# Tuning a nanobody against a Planctomycetota nucleotidyltransferase domain

The target is a nucleotidyltransferase domain-containing protein from Planctomycetota.

Target sequence: MDKNAVLEILSRFRKALESKDIRIAKMILFGSYATGTYKEGSDIDVVVISEDFSGKDYWERIDILSDAIYKVFEPIEAVAMTLEEWEKKESSVVDYVKDGEVIYG

Starting nanobody, numbered sequentially like the target: QVQLVESGGGLVQPGRSLRLSCAASGYTIRLNAPAWYRQAPGKQRELVASITSDGDTNYADSVKGRFTISRDNGKNTVYLQMNSLKPEDTAVYYCNVGPRGYWGQGTQVTVSS

Predicted structure:
């Protein structure tokens, strides 16, 4: 699957999230599709940044992401963050996204 | 401790059926929008079937018409009905929720004559 196909998939994923009232501030592609090292079966790794995750715990965020991922039905691995969490570089997510590419926002 | 427990696998002949179950132990894992994956030896884990919170289902092309995902919200359990099994369905089957949910140990399905 080439990068143009990944961008189309992520556009569908963004629209699925927006239909659940998650307004996307930024999406960052990372992992093998961002570095060009992908192969057959590679996951599409993405960080989703939205203020609408504020006040939602880990499992609430997983429910929202799961619905959108499985509606698109592609191998998307997503991490949900607020702008504050992203700006503070909270957690080990920084290691995952150091070579990431902003694909929206 | 929270975990996902898959069951119902086994050794069956081609053309037979199996029903897999997945249950969450503990209340923190919600099976609202779960999926089934499988991994054959030497291959990447692949998405096989999913069901959204609204009840919409999706299937990999290789299993369409043969596999059915369903969910029992009252039991926090998801099922995979596998009919007309083929040798290429041989794999360890896993359930999961979301991109970073828990992986169970899986249940082995072997289809061999």
């Amino acid at each position: 699957m080439d990068k143009n196909a990944v961008l189309e998939i992520l556009s569908r994923f963004r629209k699925a999230l927006e239909s659940k009232d998650i307004r996307i501030a930024k999406m960052i592609l990372f992992g093998s599709y961002a570095t060009g090292t992908y192969k057959e079966g590679s996951d599409i790794d993405v960080v989703v940044i939205s203020e609408d995750f504020s006040g939602k715990d880990y499992w609430e965020r997983i429910d929202i992401l799961s619905d959108a991922i499985y509606k698109v039905f592609e191998p998307i691995e997503a991490v949900a963050m607020t702008l504050e969490e992203w700006e503070k570089k909270e957690s080990s997510v920084v290691d995952y996204v150091k070579d990431g590419e902003v694909i929206y926002g | 401790q929270v975990q996902l427990v898959e069951s119902g696998g086994g050794l069956v002949q081609p053309g037979r059926s199996l029903r897999l179950s997945c249950a969450a132990s503990g209340y923190t894992i919600r099976l609202n929008a779960p999926a089934w994956y499988r991994q054959a030896p030497g291959k990447q884990r692949e998405l096989v079937a999913s069901i959204t919170s609204d009840g919409d289902t999706n299937y990999a092309d290789s299993v369409k018409g043969r596999f059915t995902i369903s969910r029992d919200n009252g039991k926090n359990t998801v099922y995979l009905q596998m009919n007309s099994l083929k040798p290429e369905d041989t794999a360890v089957y896993y359930c999961n929720v979301g991109p970073r949910g828990y992986w169970g140990q899986g249940t082995q399905v072997t289809v061999s004559s």

All structures and effects here are computed from models of the binding interface, and none is measured.

## CDR1, CDR2 and the target helix

Problem: What happens when the binder's Pro34 goes to Met in CDR1 and Thr52 to Val in CDR2?

Solution: Predicted affinity rises, and this variant becomes the parent. Val52 keeps threonine's contact with target Lys71 and adds Tyr70, plausibly because a methyl suits the ring better than a hydroxyl. Position 34 only grazes Tyr70 either way. Binder Asp54 gains a salt bridge to Lys71, while Arg30 loses one to target Asp63. Neither mutation can take sole credit.

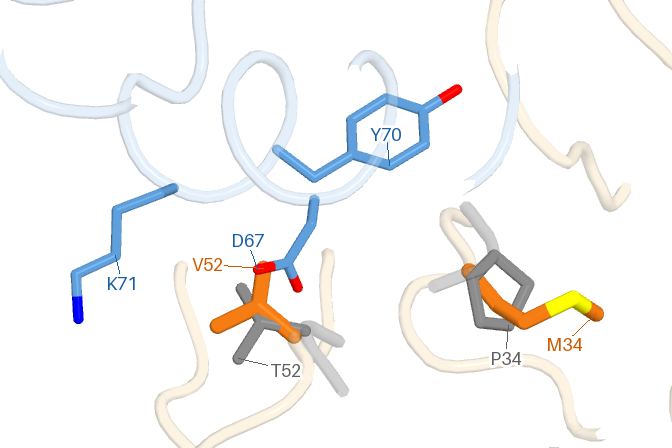
Thr52 to Val and Pro34 to Met near target Asp67, Tyr70 and Lys71, with old side chains gray, new ones orange and target residues blue. Here and below, any dashes link polar atoms that lie close in one sampled model; some don't hold up in repeat predictions, and the text doesn't count them.

Problem: How does CDR1 take Leu31 to Met and Ala35 to Leu?

Solution: The variant scores far below the parent. Position 31 has no steady contact in either form. Leu35 still meets target Tyr70, but the pose shifts and binder Tyr37 loses its hydrogen bond to that residue, suggesting too little room for leucine.

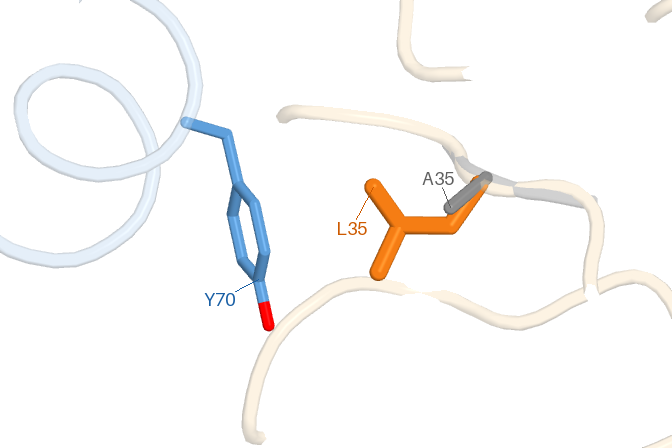
Ala35 to Leu beside target Tyr70, with the old binder laid onto the new pose.

Problem: What about Ile29 to Tyr in CDR1, with Tyr102 to Phe in CDR3?

Solution: Predicted affinity holds level, so the parent stays. Where Ile29 had no steady contact, tyrosine lies against target Trp59, Glu60 and Asp63 and hydrogen-bonds to the backbone. Phe102 still touches Trp59. Binder Arg100 loses contacts with target Tyr58 and Val79, perhaps offsetting the gain.

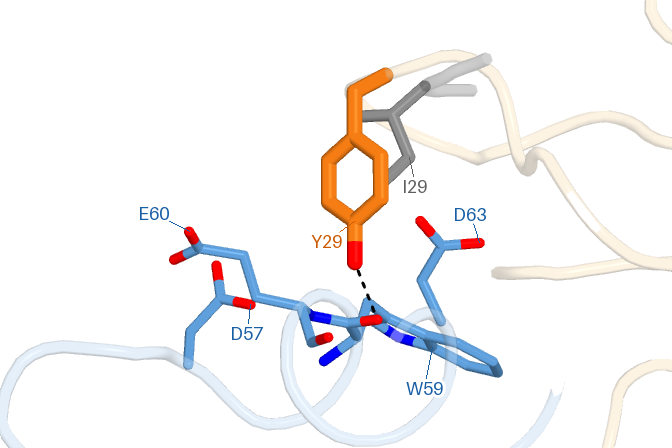
Ile29 to Tyr near target Trp59, Glu60 and Asp63.

Problem: How do Ile29 to Arg and Val52 to Ala fare?

Solution: The predicted effect is negative. Arg29 reaches target Trp59 and forms a salt bridge with Asp63, but Ala52 keeps only Lys71, and binder Leu47 also leaves Tyr70. Thinner cover over that ring may outweigh the new charge pair.

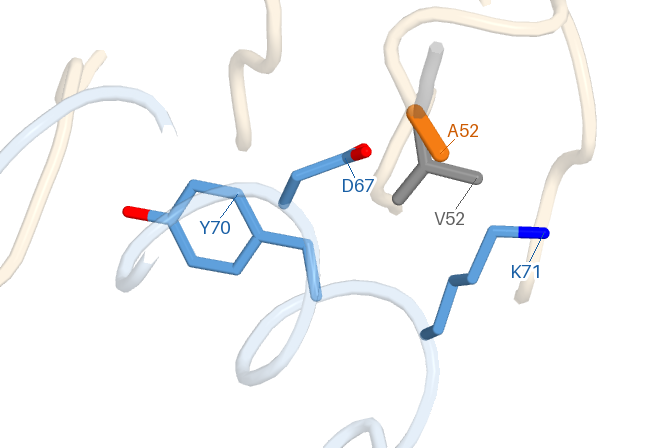
Val52 to Ala near target Asp67, Tyr70 and Lys71.

Problem: What follows from Ile29 to Asp, with Asp56 to Tyr in CDR2?

Solution: The variant scores about level with the parent and is not kept. Asp29 finds no steady partner. Tyr56 swaps a salt bridge to target Lys71 for packing against it, so this charge appears replaceable.

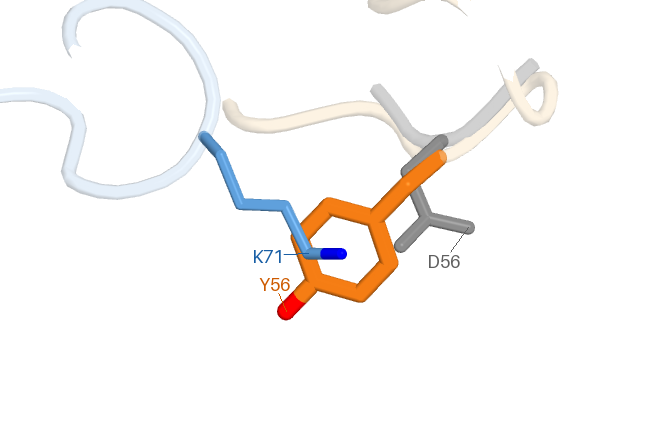
Asp56 to Tyr beside target Lys71.

## CDR2 and CDR3 around target Tyr70

Problem: What do Ser50 to Tyr and Asn58 to Ser do in CDR2?

Solution: By the model, the variant is far less likely to bind, and it has no reliable pose. In the parent, both residues hydrogen-bond to the target's Tyr70 backbone and touch Phe73. A tyrosine may not fit the serine's space.

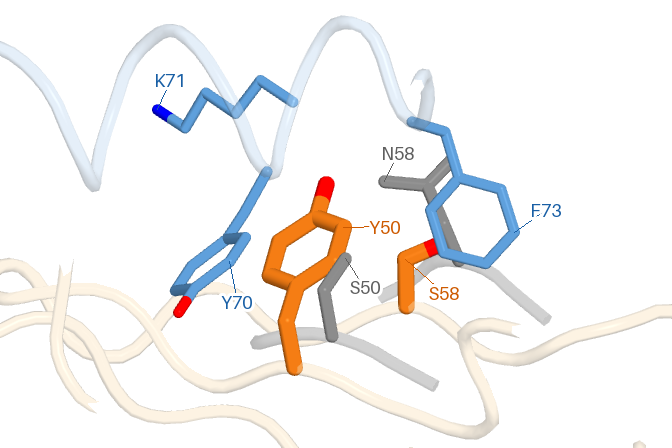
Ser50 to Tyr and Asn58 to Ser near target Tyr70, Lys71 and Phe73.

Problem: And Ser53 to Ile with Asn58 to His, also in CDR2?

Solution: Predicted affinity falls. Ile53 keeps the backbone hydrogen bond to target Asp67 but has no hydroxyl for the second one. His58 rests on target Lys71 and Phe73 without bonding to Tyr70. Both salt bridges to Lys71 vanish too.

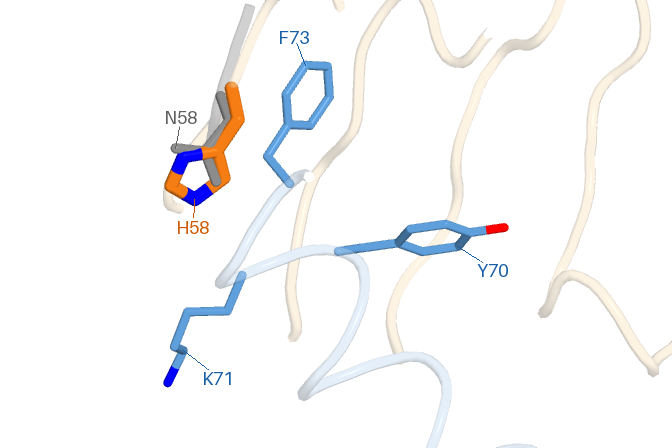
Asn58 to His near target Tyr70, Lys71 and Phe73.

Problem: What comes of Ser50 to Glu and Asp54 to Ser?

Solution: The predicted effect is strongly negative, and the model cannot place the binder with confidence. Ser54 lacks the charge that paired with target Lys71, and Glu50 would probably bury a carboxylate against Tyr70 and Phe73.

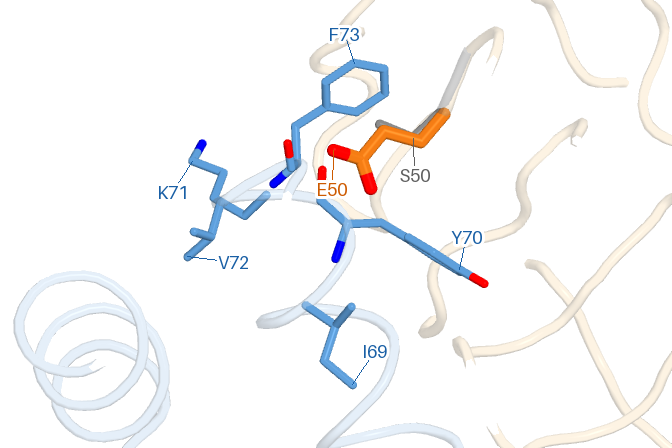
Ser50 to Glu near target Tyr70 and Phe73, with the variant laid onto the parent's pose.

Problem: How does Ser50 to Arg go with Arg100 to Ser in CDR3?

Solution: This scores far below the parent, with no dependable pose. The parent's Arg100 forms salt bridges with Asp45 and Glu77 on the target's strands, which serine cannot do. Arg50 may also crowd target Tyr70.

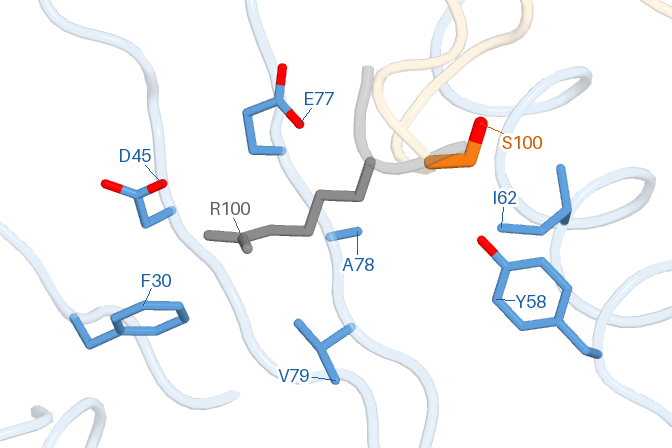
Arg100 to Ser near target Asp45, Glu77 and Val79.

Problem: What if the pair is Ser50 to Leu and Arg100 to Asn?

Solution: Predicted affinity drops sharply, and the pose is again uncertain. Leucine has no hydroxyl for the target's Tyr70 backbone, and asparagine has no charge for Asp45 and Glu77. Either loss could be responsible.

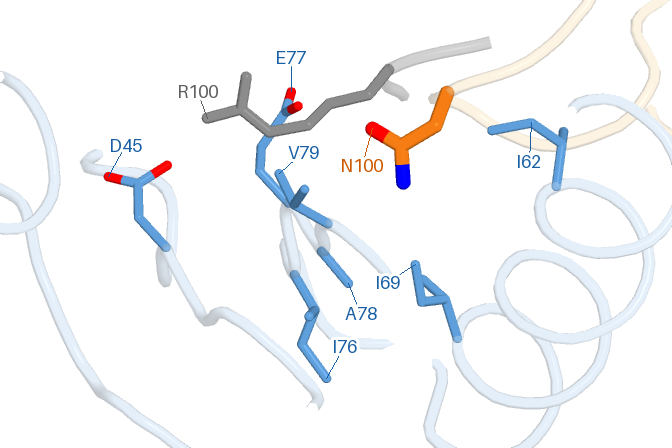
Arg100 to Asn near target Asp45, Glu77 and Val79.

## The three loops along the helix

Problem: What happens with Asn32 to Gly and Met34 back to Pro in CDR1?

Solution: The model rates this variant less likely to bind. Asn32 holds target Asp63 through both backbone and side-chain hydrogen bonds, while glycine hardly reaches it, a likely cost. Position 34 still only brushes target Tyr70.

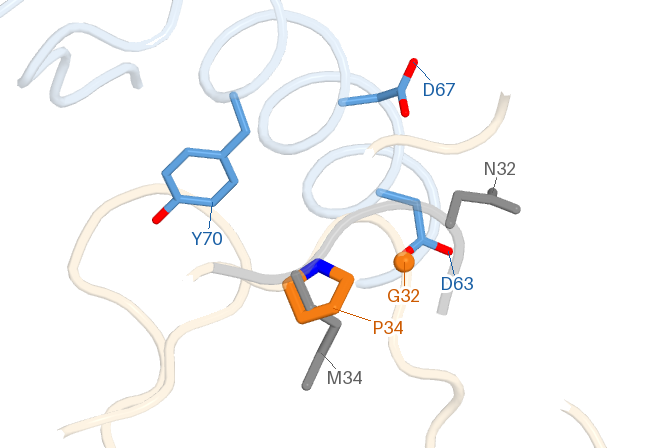
Asn32 to Gly and Met34 to Pro near target Asp63, Asp67 and Tyr70.

Problem: How do Asp54 to Thr and, in CDR3, Val97 to Ile compare with the parent?

Solution: They score below it. Thr54 loses the salt bridge to target Lys71, and binder Asp56 loses its own as well. Ile97, like valine, only skims the helix and seems to offer little in return.

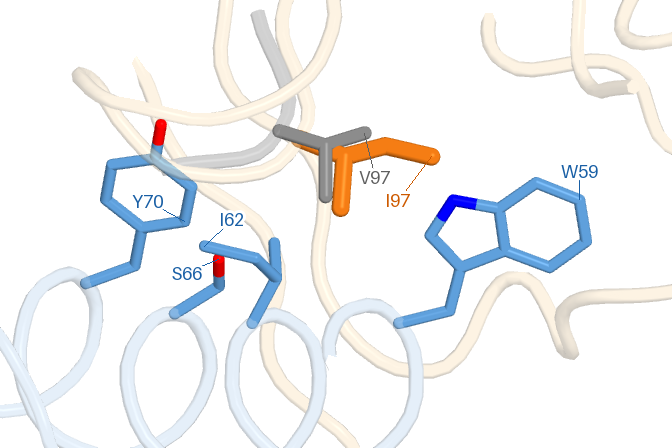
Val97 to Ile near target Ile62, Ser66 and Tyr70.

Problem: What about Ser50 to Lys with Asn96 to Glu in CDR3?

Solution: The predicted effect is strongly negative, with no trustworthy pose. Both original residues hydrogen-bond to target Tyr70, and longer, charged replacements probably fit poorly around it.

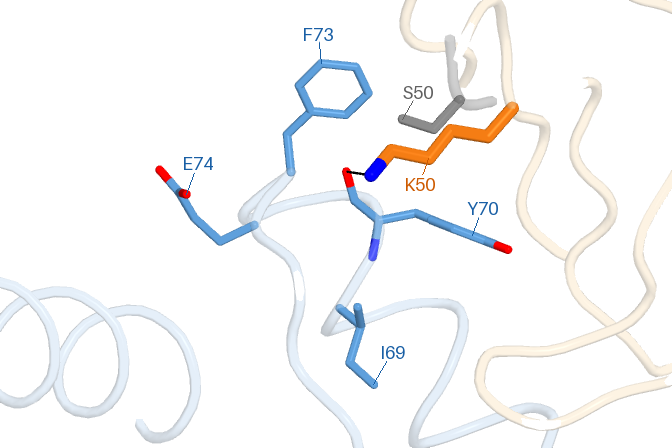
Ser50 to Lys near target Tyr70 and Phe73.

Problem: What do Val52 to His and Asn58 to Ser change?

Solution: Predicted affinity falls steeply. His52 leaves target Tyr70 for Asp67 while keeping Lys71. Ser58 touches target Phe73 but misses the Tyr70 backbone. Binder Asn32 and Gly98 also lose hydrogen bonds, so the disturbance seems to spread along the helix.

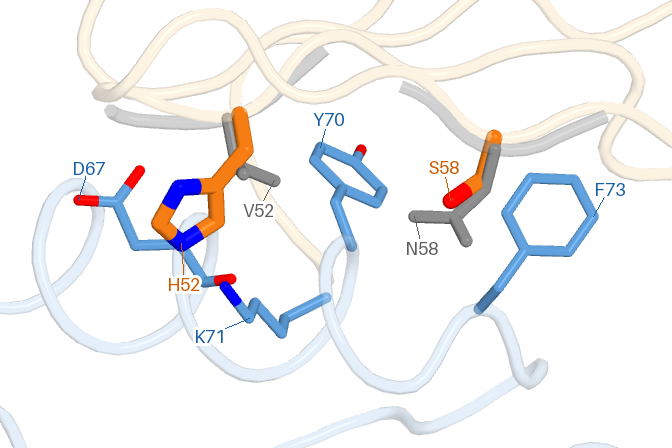
Val52 to His and Asn58 to Ser near target Asp67, Tyr70, Lys71 and Phe73.

Problem: How does the interface take Ala33 to Arg in CDR1 and Asn96 to Phe?

Solution: By the model, binding becomes far less likely, and no pose is convincing. Ala33 sits against target Ser66 and Asp67, where arginine may lack room. Phenylalanine cannot make Asn96's hydrogen bond to target Tyr70.

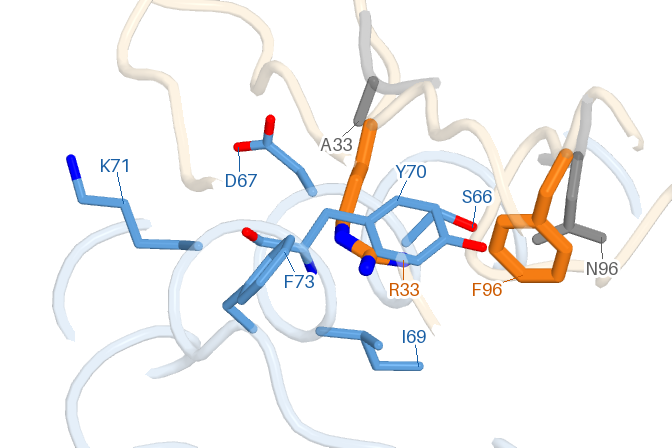
Ala33 to Arg and Asn96 to Phe near target Ser66, Asp67 and Tyr70, with the variant laid onto the parent's pose.

Problem: What follows from Gly98 to Tyr and Tyr102 to Leu in CDR3?

Solution: The predicted effect is positive, and this variant becomes the parent. Gly98 offered a backbone hydrogen bond to target Ser66, a role binder Val97 now takes. Tyr98 lies against target Ile62 and Leu65 and hydrogen-bonds to the Ala78 backbone, pairing a greasy ring with a polar tip. Leu102 loses touch with target Trp59, so Tyr98 is the likelier contributor, though it is not tested alone.

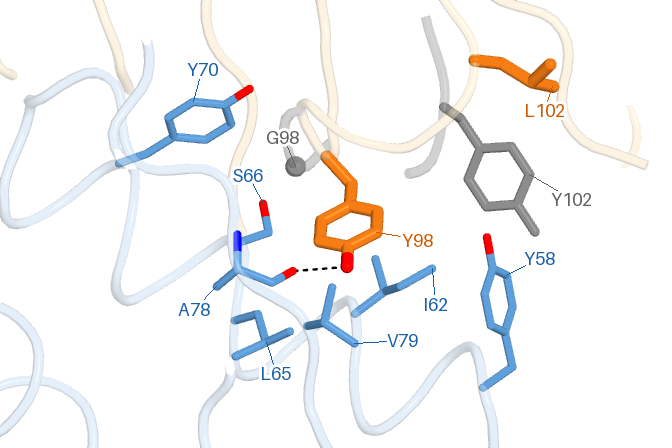
Gly98 to Tyr and Tyr102 to Leu, with target Ile62, Leu65, Ser66 and Ala78.

## The Tyr70, Lys71 and Phe73 patch

Problem: What do Ser50 to Thr and Asn96 to Ser do?

Solution: The variant scores below the new parent. Thr50 keeps serine's contacts, but Ser96 loses the hydrogen bond to target Tyr70, perhaps being too short. Binder Leu47 and Asn58 also lose contacts with Tyr70.

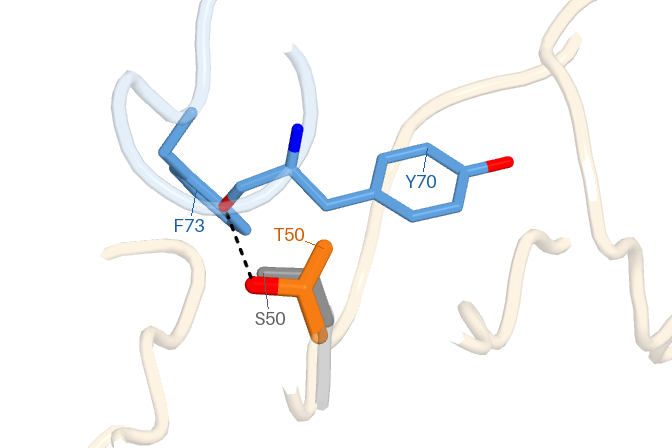
Ser50 to Thr beside target Tyr70 and Phe73.

Problem: How do Asp56 to Glu and Asn58 to Asp fare?

Solution: Predicted affinity falls a long way. Glu56 preserves the salt bridge to target Lys71. Asp58 still touches target Phe73 but loses the bond to the Tyr70 backbone, plausibly because a carboxylate cannot donate to a carbonyl.

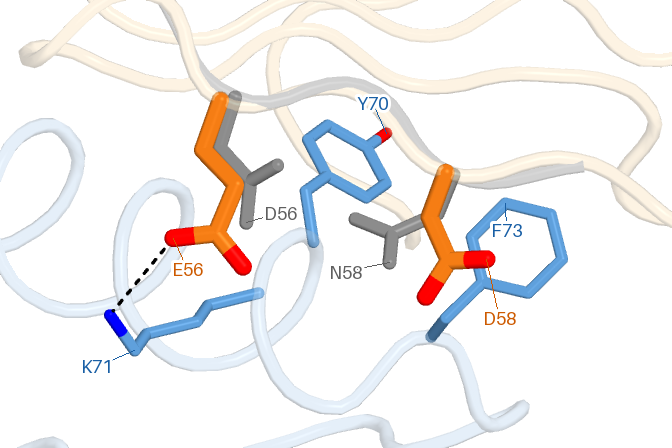
Asn58 to Asp and Asp56 to Glu near target Tyr70, Lys71 and Phe73.

Problem: What about Asn32 to Asp and Asn58 to Gln?

Solution: The predicted effect is neutral, so the parent stays. Asp32 keeps the backbone hydrogen bond to target Asp63 but trades the side-chain one for nearby like charges. Gln58 stays on target Phe73 and bonds to the Lys71 backbone instead of Tyr70, suggesting that either amide can serve.

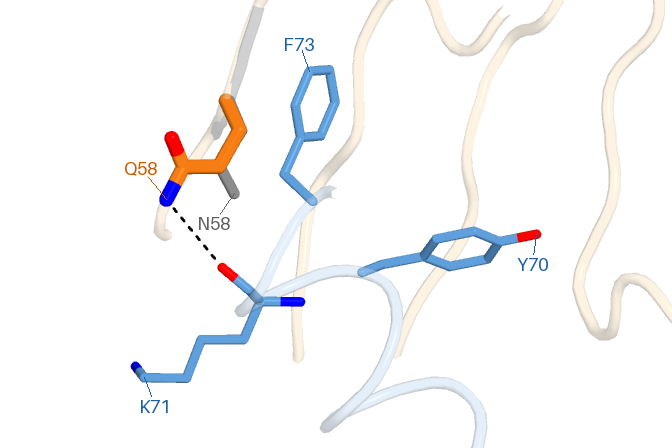
Asn58 to Gln near target Tyr70, Lys71 and Phe73.

## The whole interface

The best design carries Pro34 to Met, Thr52 to Val, Gly98 to Tyr and Tyr102 to Leu. It scores far above the start, with a confidently predicted interface.

Final sequence: QVQLVESGGGLVQPGRSLRLSCAASGYTIRLNAMAWYRQAPGKQRELVASIVSDGDTNYADSVKGRFTISRDNGKNTVYLQMNSLKPEDTAVYYCNVYPRGLWGQGTQVTVSS

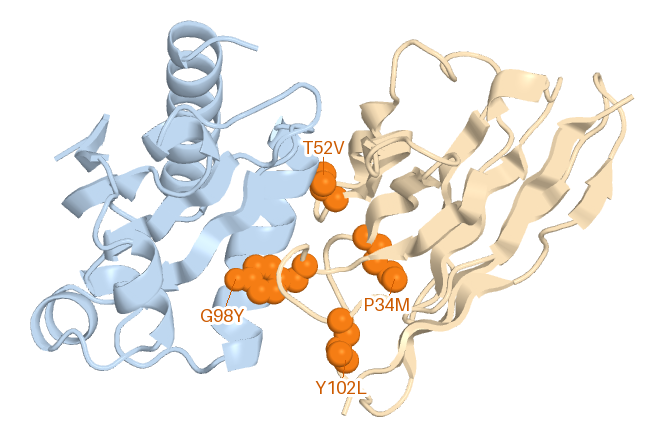
The final complex, with the target pale blue, the binder pale orange and mutated side chains as orange spheres.

Since mutations come in pairs, single-position preferences are inferences. The predictions favor a close fit around target Tyr70: small residues at binder positions 33, 35 and 50, valine at 52, hydrogen bonds from Tyr37 and Asn96, and an amide at 58.

Along the target helix, they favor Asn32 at Asp63, Ser53 at Asp67 and Asp54 at Lys71. In CDR3, they favor Tyr98 over target Ile62 and Leu65, and Arg100 facing Asp45 and Glu77.

They disfavor bulky or charged residues at binder position 50, crowding at 33 or 35, aspartate or serine at 58, and losing the charge at 54 or 100. Extra contacts from position 29 bring no net predicted gain in these variants.